Engineer: The target is a ribbon-helix-helix CopG domain-containing protein, possibly just one domain of it: MSTVLHRLSEEMGIEESELVSRGVRAYLRSELGKIEAQLYALCHKHGIKSIYELERAIEKGEVVESDVLDDLMRMDYLESEKTKLKNRLKDVK

The starting design is an 89-residue minibinder: GLTPKELEKALKEQLARVIKQGEQARPKYIQRINELKDKLAKSSDKKERKKLEGQIEAGEKHLARSIEMHKKAVANLKAEIAEAKRKQQ

Here is the predicted structure of the unmutated complex.
Amino acid sequence: MSTVLHRLSEEMGIEESELVSRGVRAYLRSELGKIEAQLYALCHKHGIKSIYELERAIEKGEVVESDVLDDLMRMDYLESEKTKLKNRLKDVK
Amino acid sequence: GLTPKELEKALKEQLARVIKQGEQARPKYIQRINELKDKLAKSSDKKERKKLEGQIEAGEKHLARSIEMHKKAVANLKAEIAEAKRKQQ
Repeated sequence: MSTVLHRLSEEMGIEESELVSRGVRAYLRSELGKIEAQLYALCHKHGIKSIYELERAIEKGEVVESDVLDDLMRMDYLESEKTKLKNRLKDVK
Repeated sequence: GLTPKELEKALKEQLARVIKQGEQARPKYIQRINELKDKLAKSSDKKERKKLEGQIEAGEKHLARSIEMHKKAVANLKAEIAEAKRKQQ
């Protein structure tokens, strides 16, 4: 493990700590992209730009909440995961 | 547009729908959250457990938000009904 990291560091001309930092950041951005794609697909399915539009429609009685309940829970989970990933990105130096 | 009397009737029907939908949705949220908790209790995989914990946390926050959303909607509709009644004077 450290042998591979050391070899890549030598070949790429990047310090090991910097290579780790760049790798972690790239991983987190990739995971964030996957979350954002899933949120986009769910929003597209419901013809909305965010979970809040669907919530507003429920408040007005225009959408039956139990019909969209599973998607609402999934959207909320994905929004929570997106926030966690963004916070982790801010912590990577 | 609707007369004040026609508006009052429509708003009362909307209020009844919002109340009924909230009453129907709440136990389904609880059921989904309990299903996740049951899965968590049976899981020994570290990655799966972490995902389930995140889903439960988000689900409980969403349930709380759904309850507050319904309270607000009911209060707003009641205020609109009162206004429509006032305009019939």

How does it sit?

Analyst: Two binder helices lie against a largely helical, acidic surface. On the first, Tyr29 and Arg32 engage target Glu65 and Asp70. On the second, His62 and Arg65 meet target Asp76. These structures and all binding effects, however plausible, are computed rather than measured.

Engineer: What does H62D do? Binder His62 rests against target Leu72 and hydrogen-bonds to Asp76.

Analyst: The modelled interaction gets far weaker, and no reliable pose emerges. Aspartate probably repels target Asp76 where histidine offered a hydrogen bond.

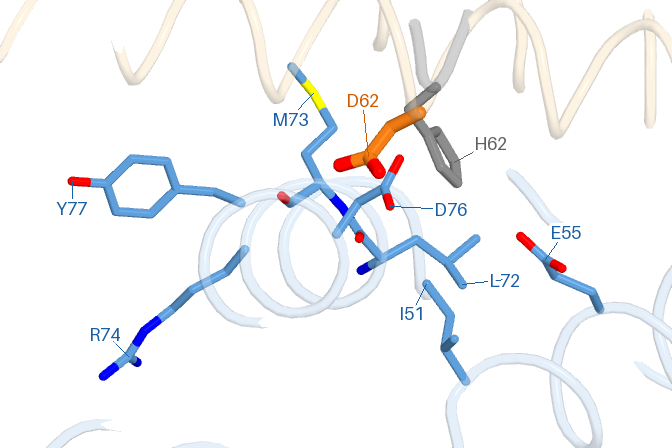
H62D laid onto the earlier pose near target Glu55, Leu72 and Asp76, with the old side chain gray, the new one orange and target residues blue. Here and below, any dashes link polar atoms that lie close in one sampled model; the text goes by what most predictions agree on, which may be fewer bonds.

Engineer: And Q55T, where the binder's second helix leans on target Tyr77?

Analyst: It is predicted to impair binding. Threonine only grazes the ring, probably because it is too short to cover it.

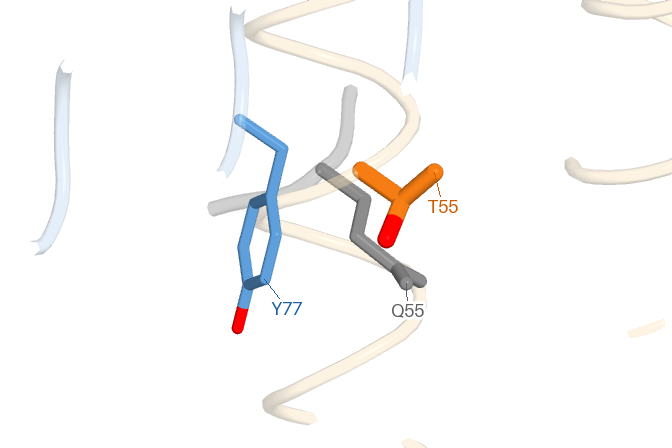
Q55T beside target Tyr77.

Engineer: On that helix, Arg65 forms salt bridges with target Glu55 and Asp76, and Ser66 hydrogen-bonds to target Glu65. What about R65N with S66Y?

Analyst: Predicted binding is much weaker, with no dependable pose. Lost charge pairing or crowding by tyrosine could each be responsible.

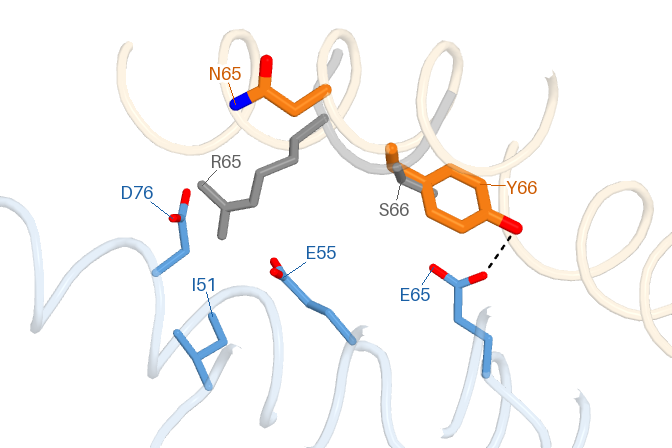
R65N and S66Y with target Glu55, Glu65 and Asp76.

Engineer: K28L replaces a first-helix lysine lying against target Ser66. What follows?

Analyst: The modelled interaction is essentially unchanged. Leucine touches target Ser66 and Leu69, suggesting the charge is dispensable here.

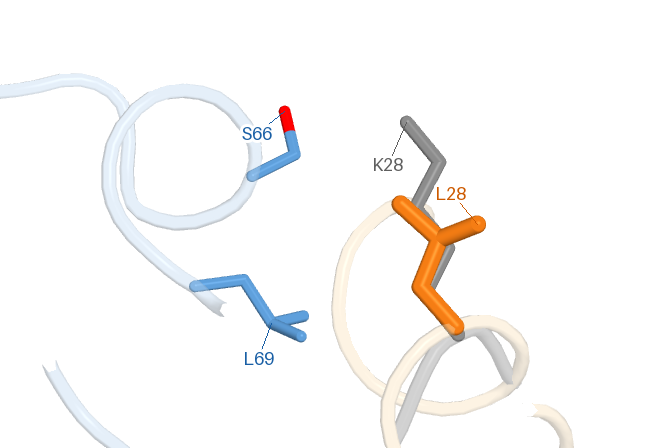
K28L with target Ser66 and Leu69.

Engineer: A turn away, binder Ala25 sits against target Glu65. How does A25V fare?

Analyst: Predicted binding holds level. Valine also reaches target Ser66, but binder Gln14 loses its hydrogen bond to the backbone of target Lys60, perhaps offsetting that.

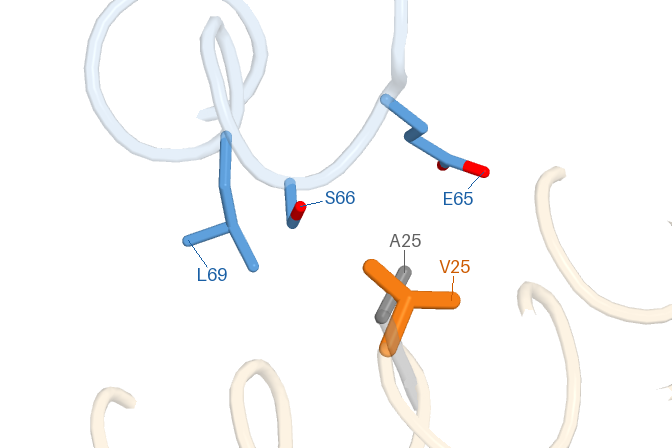
A25V near target Glu65 and Ser66.

Engineer: What about Q55E, at the glutamine resting on target Tyr77?

Analyst: Little changes in the modelled interaction. Glutamate keeps the ring contact that threonine mostly lost, so reach seems to matter more than charge.

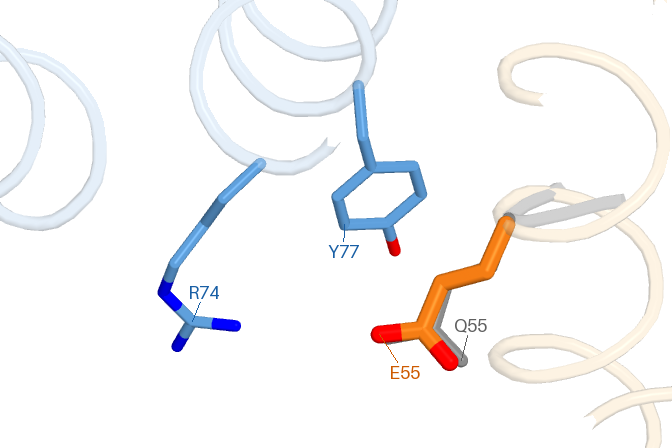
Q55E beside target Arg74 and Tyr77.

Engineer: This step pairs Q21N with G54S. First-helix Gln21 contacts Val64 in a target loop, and second-helix Gly54 grazes target Tyr77.

Analyst: The pair is predicted to improve binding and becomes the best design so far. Asn21 keeps its contact, Ser54 brushes target Tyr77, Glu81 and Lys84, and binder Gln14 now nestles against target Lys60. Serine may steady the helix, but neither mutation can be credited alone.

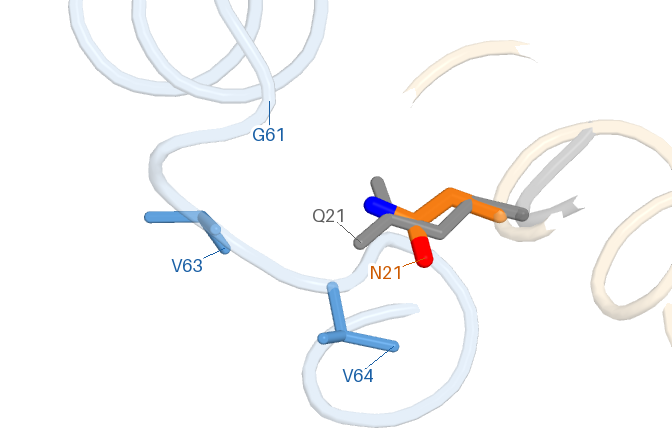
Q21N near target Gly61, Val63 and Val64.

Engineer: Building on that, what about R17K with I33M? On the first helix, Arg17 skims target Lys60 and Gly61, and Ile33 skims target Met73.

Analyst: No real change in binding is predicted. Lys17 settles against target Gly61 while Met33 stays marginal, so both positions look peripheral.

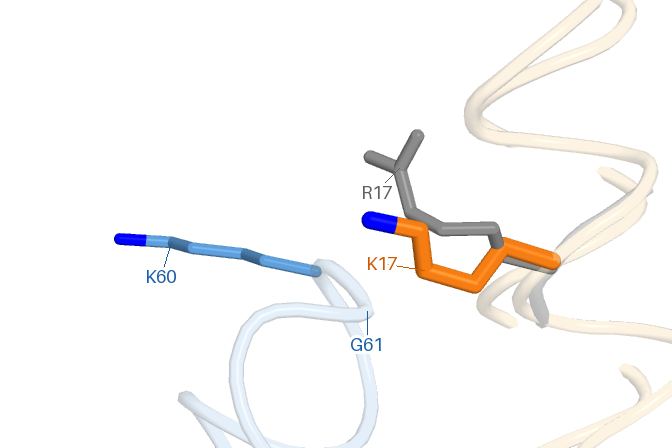
R17K with target Lys60 and Gly61.

Engineer: And A25G with R65S? That changes the alanine against target Glu65 and the arginine bridging target Glu55 and Asp76.

Analyst: The modelled interaction weakens sharply. Gly25 merely brushes target Leu69, both salt bridges vanish, and binder Met69 and Ala73 lose some packing. New hydrogen bonds from binder Asn21 to the target backbone apparently cannot compensate. Suspicion again falls on losing Arg65, though that is not isolated.

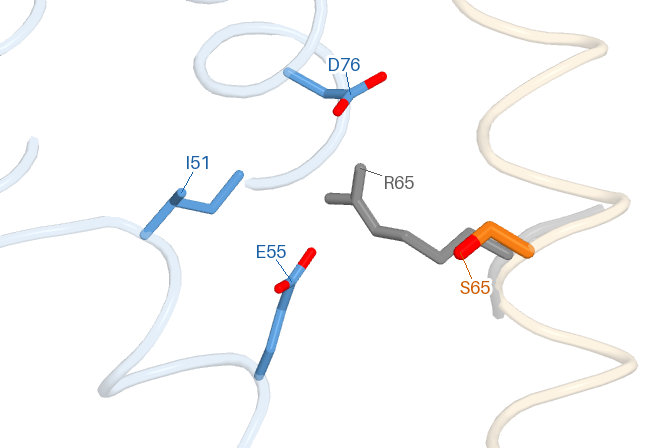
R65S near target Glu55 and Asp76.

Engineer: What does G59S do, where the second helix just reaches target Met73?

Analyst: Predicted binding stays about the same. Serine's contact is equally faint, so it seems to add little.

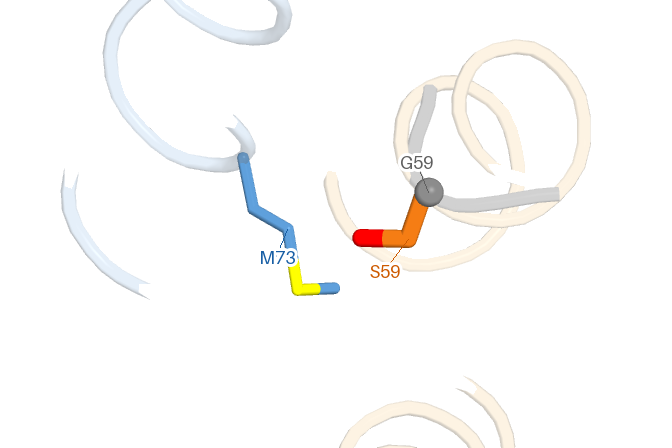
G59S beside target Met73.

Engineer: S54G removes the serine near target Tyr77, Glu81 and Lys84, while A73Q replaces a second-helix alanine against target Glu59. What happens together?

Analyst: They are predicted to impair binding. Gln73 hydrogen-bonds to the backbone of target Glu59, but Gly54 grazes only Tyr77, and binder Gln14 and Asn21 lose their hold on target Lys60 and Val64. Those losses may outweigh the new bond, and either mutation could cause them.

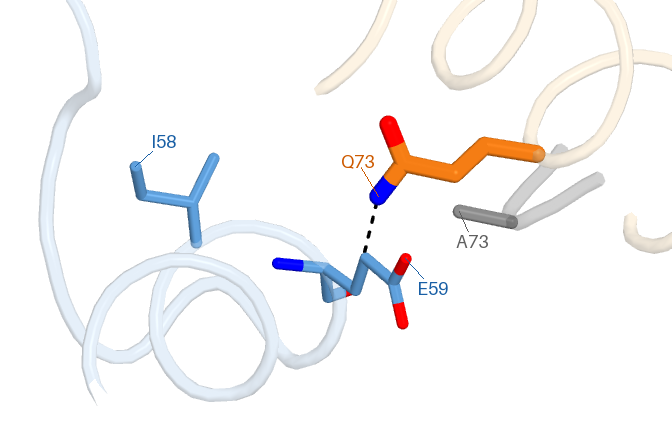
A73Q with target Ile58 and Glu59.

Engineer: Binder Met69, on the second helix, lies across target Glu55 and Glu59. What about M69R?

Analyst: The modelled interaction is about as strong as before. Arginine forms a salt bridge with target Glu55, but binder His70 loses its hydrogen bond to target Glu65, possibly an even trade.

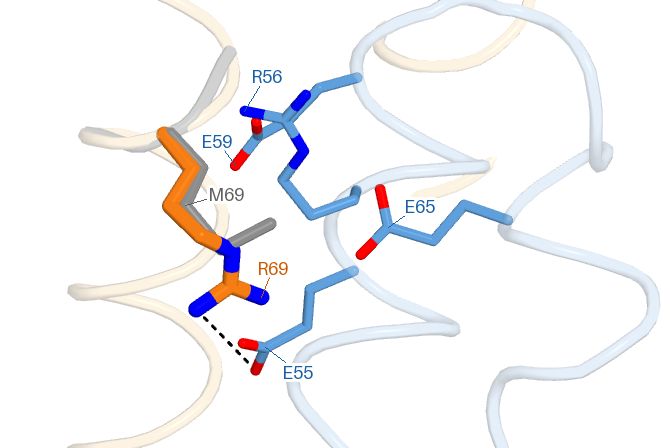
M69R among target Glu55, Glu59 and Glu65.

Engineer: And N21S, at the asparagine touching target Val64?

Analyst: It is predicted to be roughly neutral. Serine swaps that packing for a hydrogen bond to the backbone of target Glu65, apparently of similar worth.

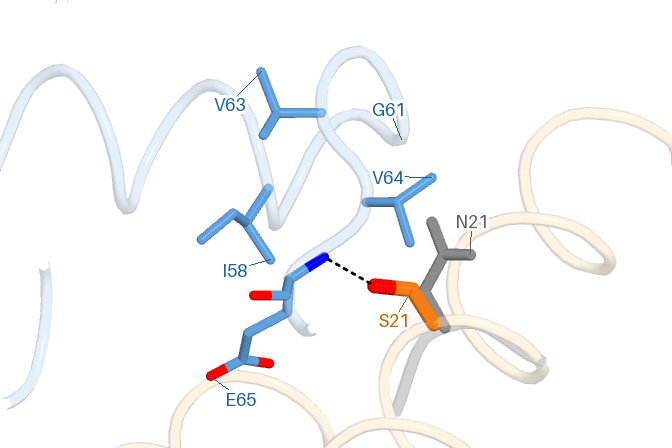
N21S near target Val64 and Glu65.

Engineer: N21M changes that same residue, along with K72P at a second-helix lysine with no lasting target contact. How do they fare?

Analyst: The modelled interaction gets weaker. Met21 contacts target Ile58 instead of Val64, and Pro72 has no steady partner. Proline may disrupt the helix, though methionine could share the blame.

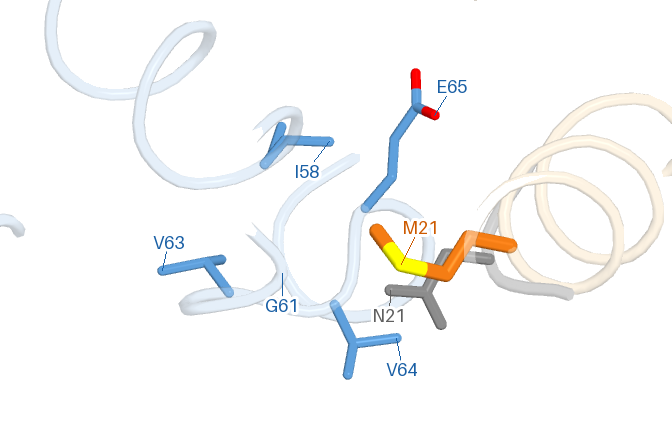
N21M with target Ile58 and Val64.

Engineer: What about K28V, at the lysine against target Ser66?

Analyst: Predicted binding hardly moves. Valine contacts target Leu69 instead, and, as with leucine, the position seems tolerant.

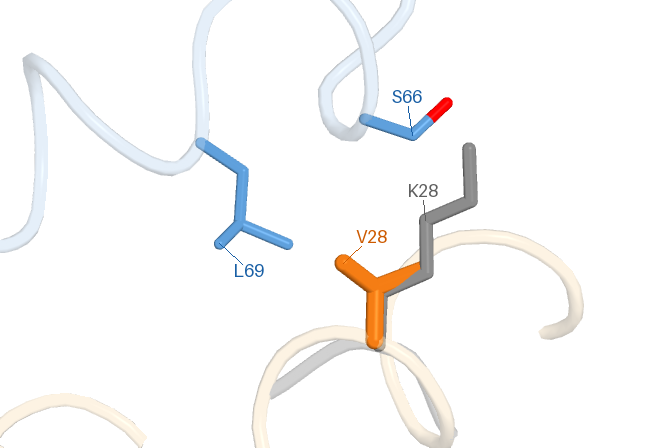
K28V beside target Ser66 and Leu69.

Engineer: And A25L with S54V? Binder Ala25 meets target Glu65, while Ser54 brushes target Tyr77, Glu81 and Lys84.

Analyst: This step is predicted to impair binding severely. Leu25 touches target Glu65 and Ser66, Val54 has no steady contact, and the pose shifts. Despite some new contacts, binder Gln14 leaves target Lys60 and binder Lys28 leaves target Ser66. Leucine may be too bulky where valine fitted, but S54V could contribute too.

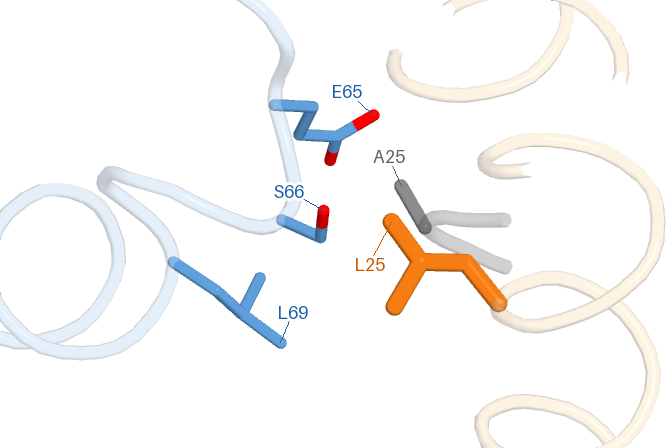
A25L near target Glu65, Ser66 and Leu69.

Engineer: What does H62R do, at the histidine that touches target Leu72 and hydrogen-bonds to Asp76?

Analyst: The modelled interaction gets stronger, making this the best design so far. Arg62 forms salt bridges with target Glu55 and Asp76, so a long, positive side chain probably suits the acidic patch where aspartate fared badly. Binder Lys28 gains a hydrogen bond to the backbone of target Ser66, and binder Ser54 rests on target Tyr77 and bonds to Lys84. In exchange, binder Arg65 loses its bridge to target Asp76, and binder His70 its bond to target Glu65.

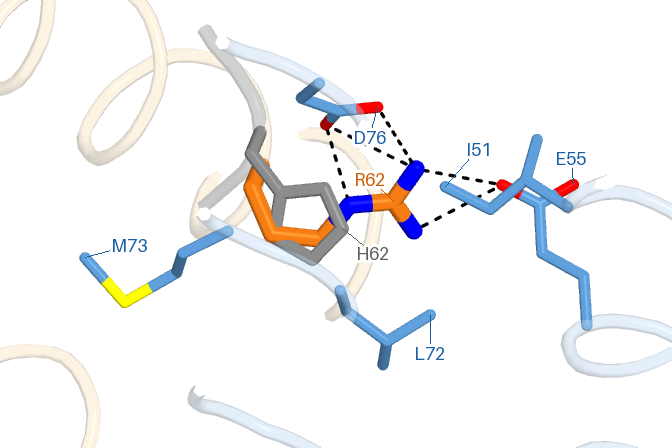
H62R with target Glu55, Leu72 and Asp76.

Engineer: Which design is best overall?

Analyst: The one carrying Q21N, G54S and H62R, with a confidently modelled interface and far stronger predicted binding than the start: GLTPKELEKALKEQLARVIKNGEQARPKYIQRINELKDKLAKSSDKKERKKLESQIEAGEKRLARSIEMHKKAVANLKAEIAEAKRKQQ

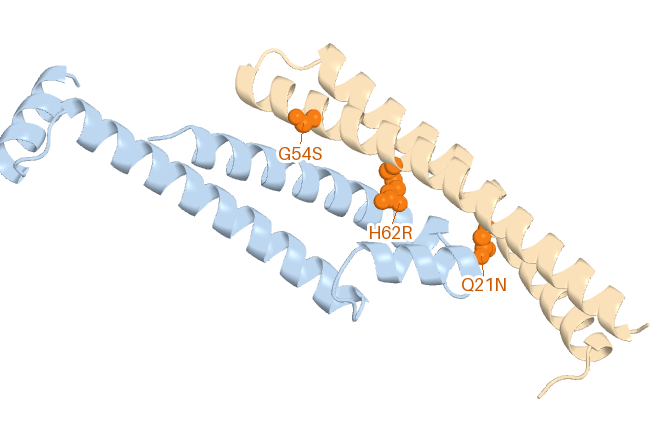
The final complex, with the target pale blue, the binder pale orange and side chains that differ from the start as orange spheres.

Engineer: So what does this target want from a binder?

Analyst: The predictions favor positive charge facing target Glu55 and Asp76, through arginine at binder position 62 and probably 65, though another at 69 brings no gain. They also favor enough reach at binder position 55 to cover target Tyr77 and, less certainly, small polar residues at 21 and 54. Binder position 25 accepts alanine or valine, and 28 is tolerant. Binder Tyr29, Arg32 and Ser66 engage target Glu65 and Asp70 in both the starting and final designs, though their individual worth is untested.

The changes to avoid are aspartate at binder position 62 and threonine at 55. Paired mutations also cast doubt on removing Arg65, glycine or leucine at 25, tyrosine at 66, and proline within the second helix.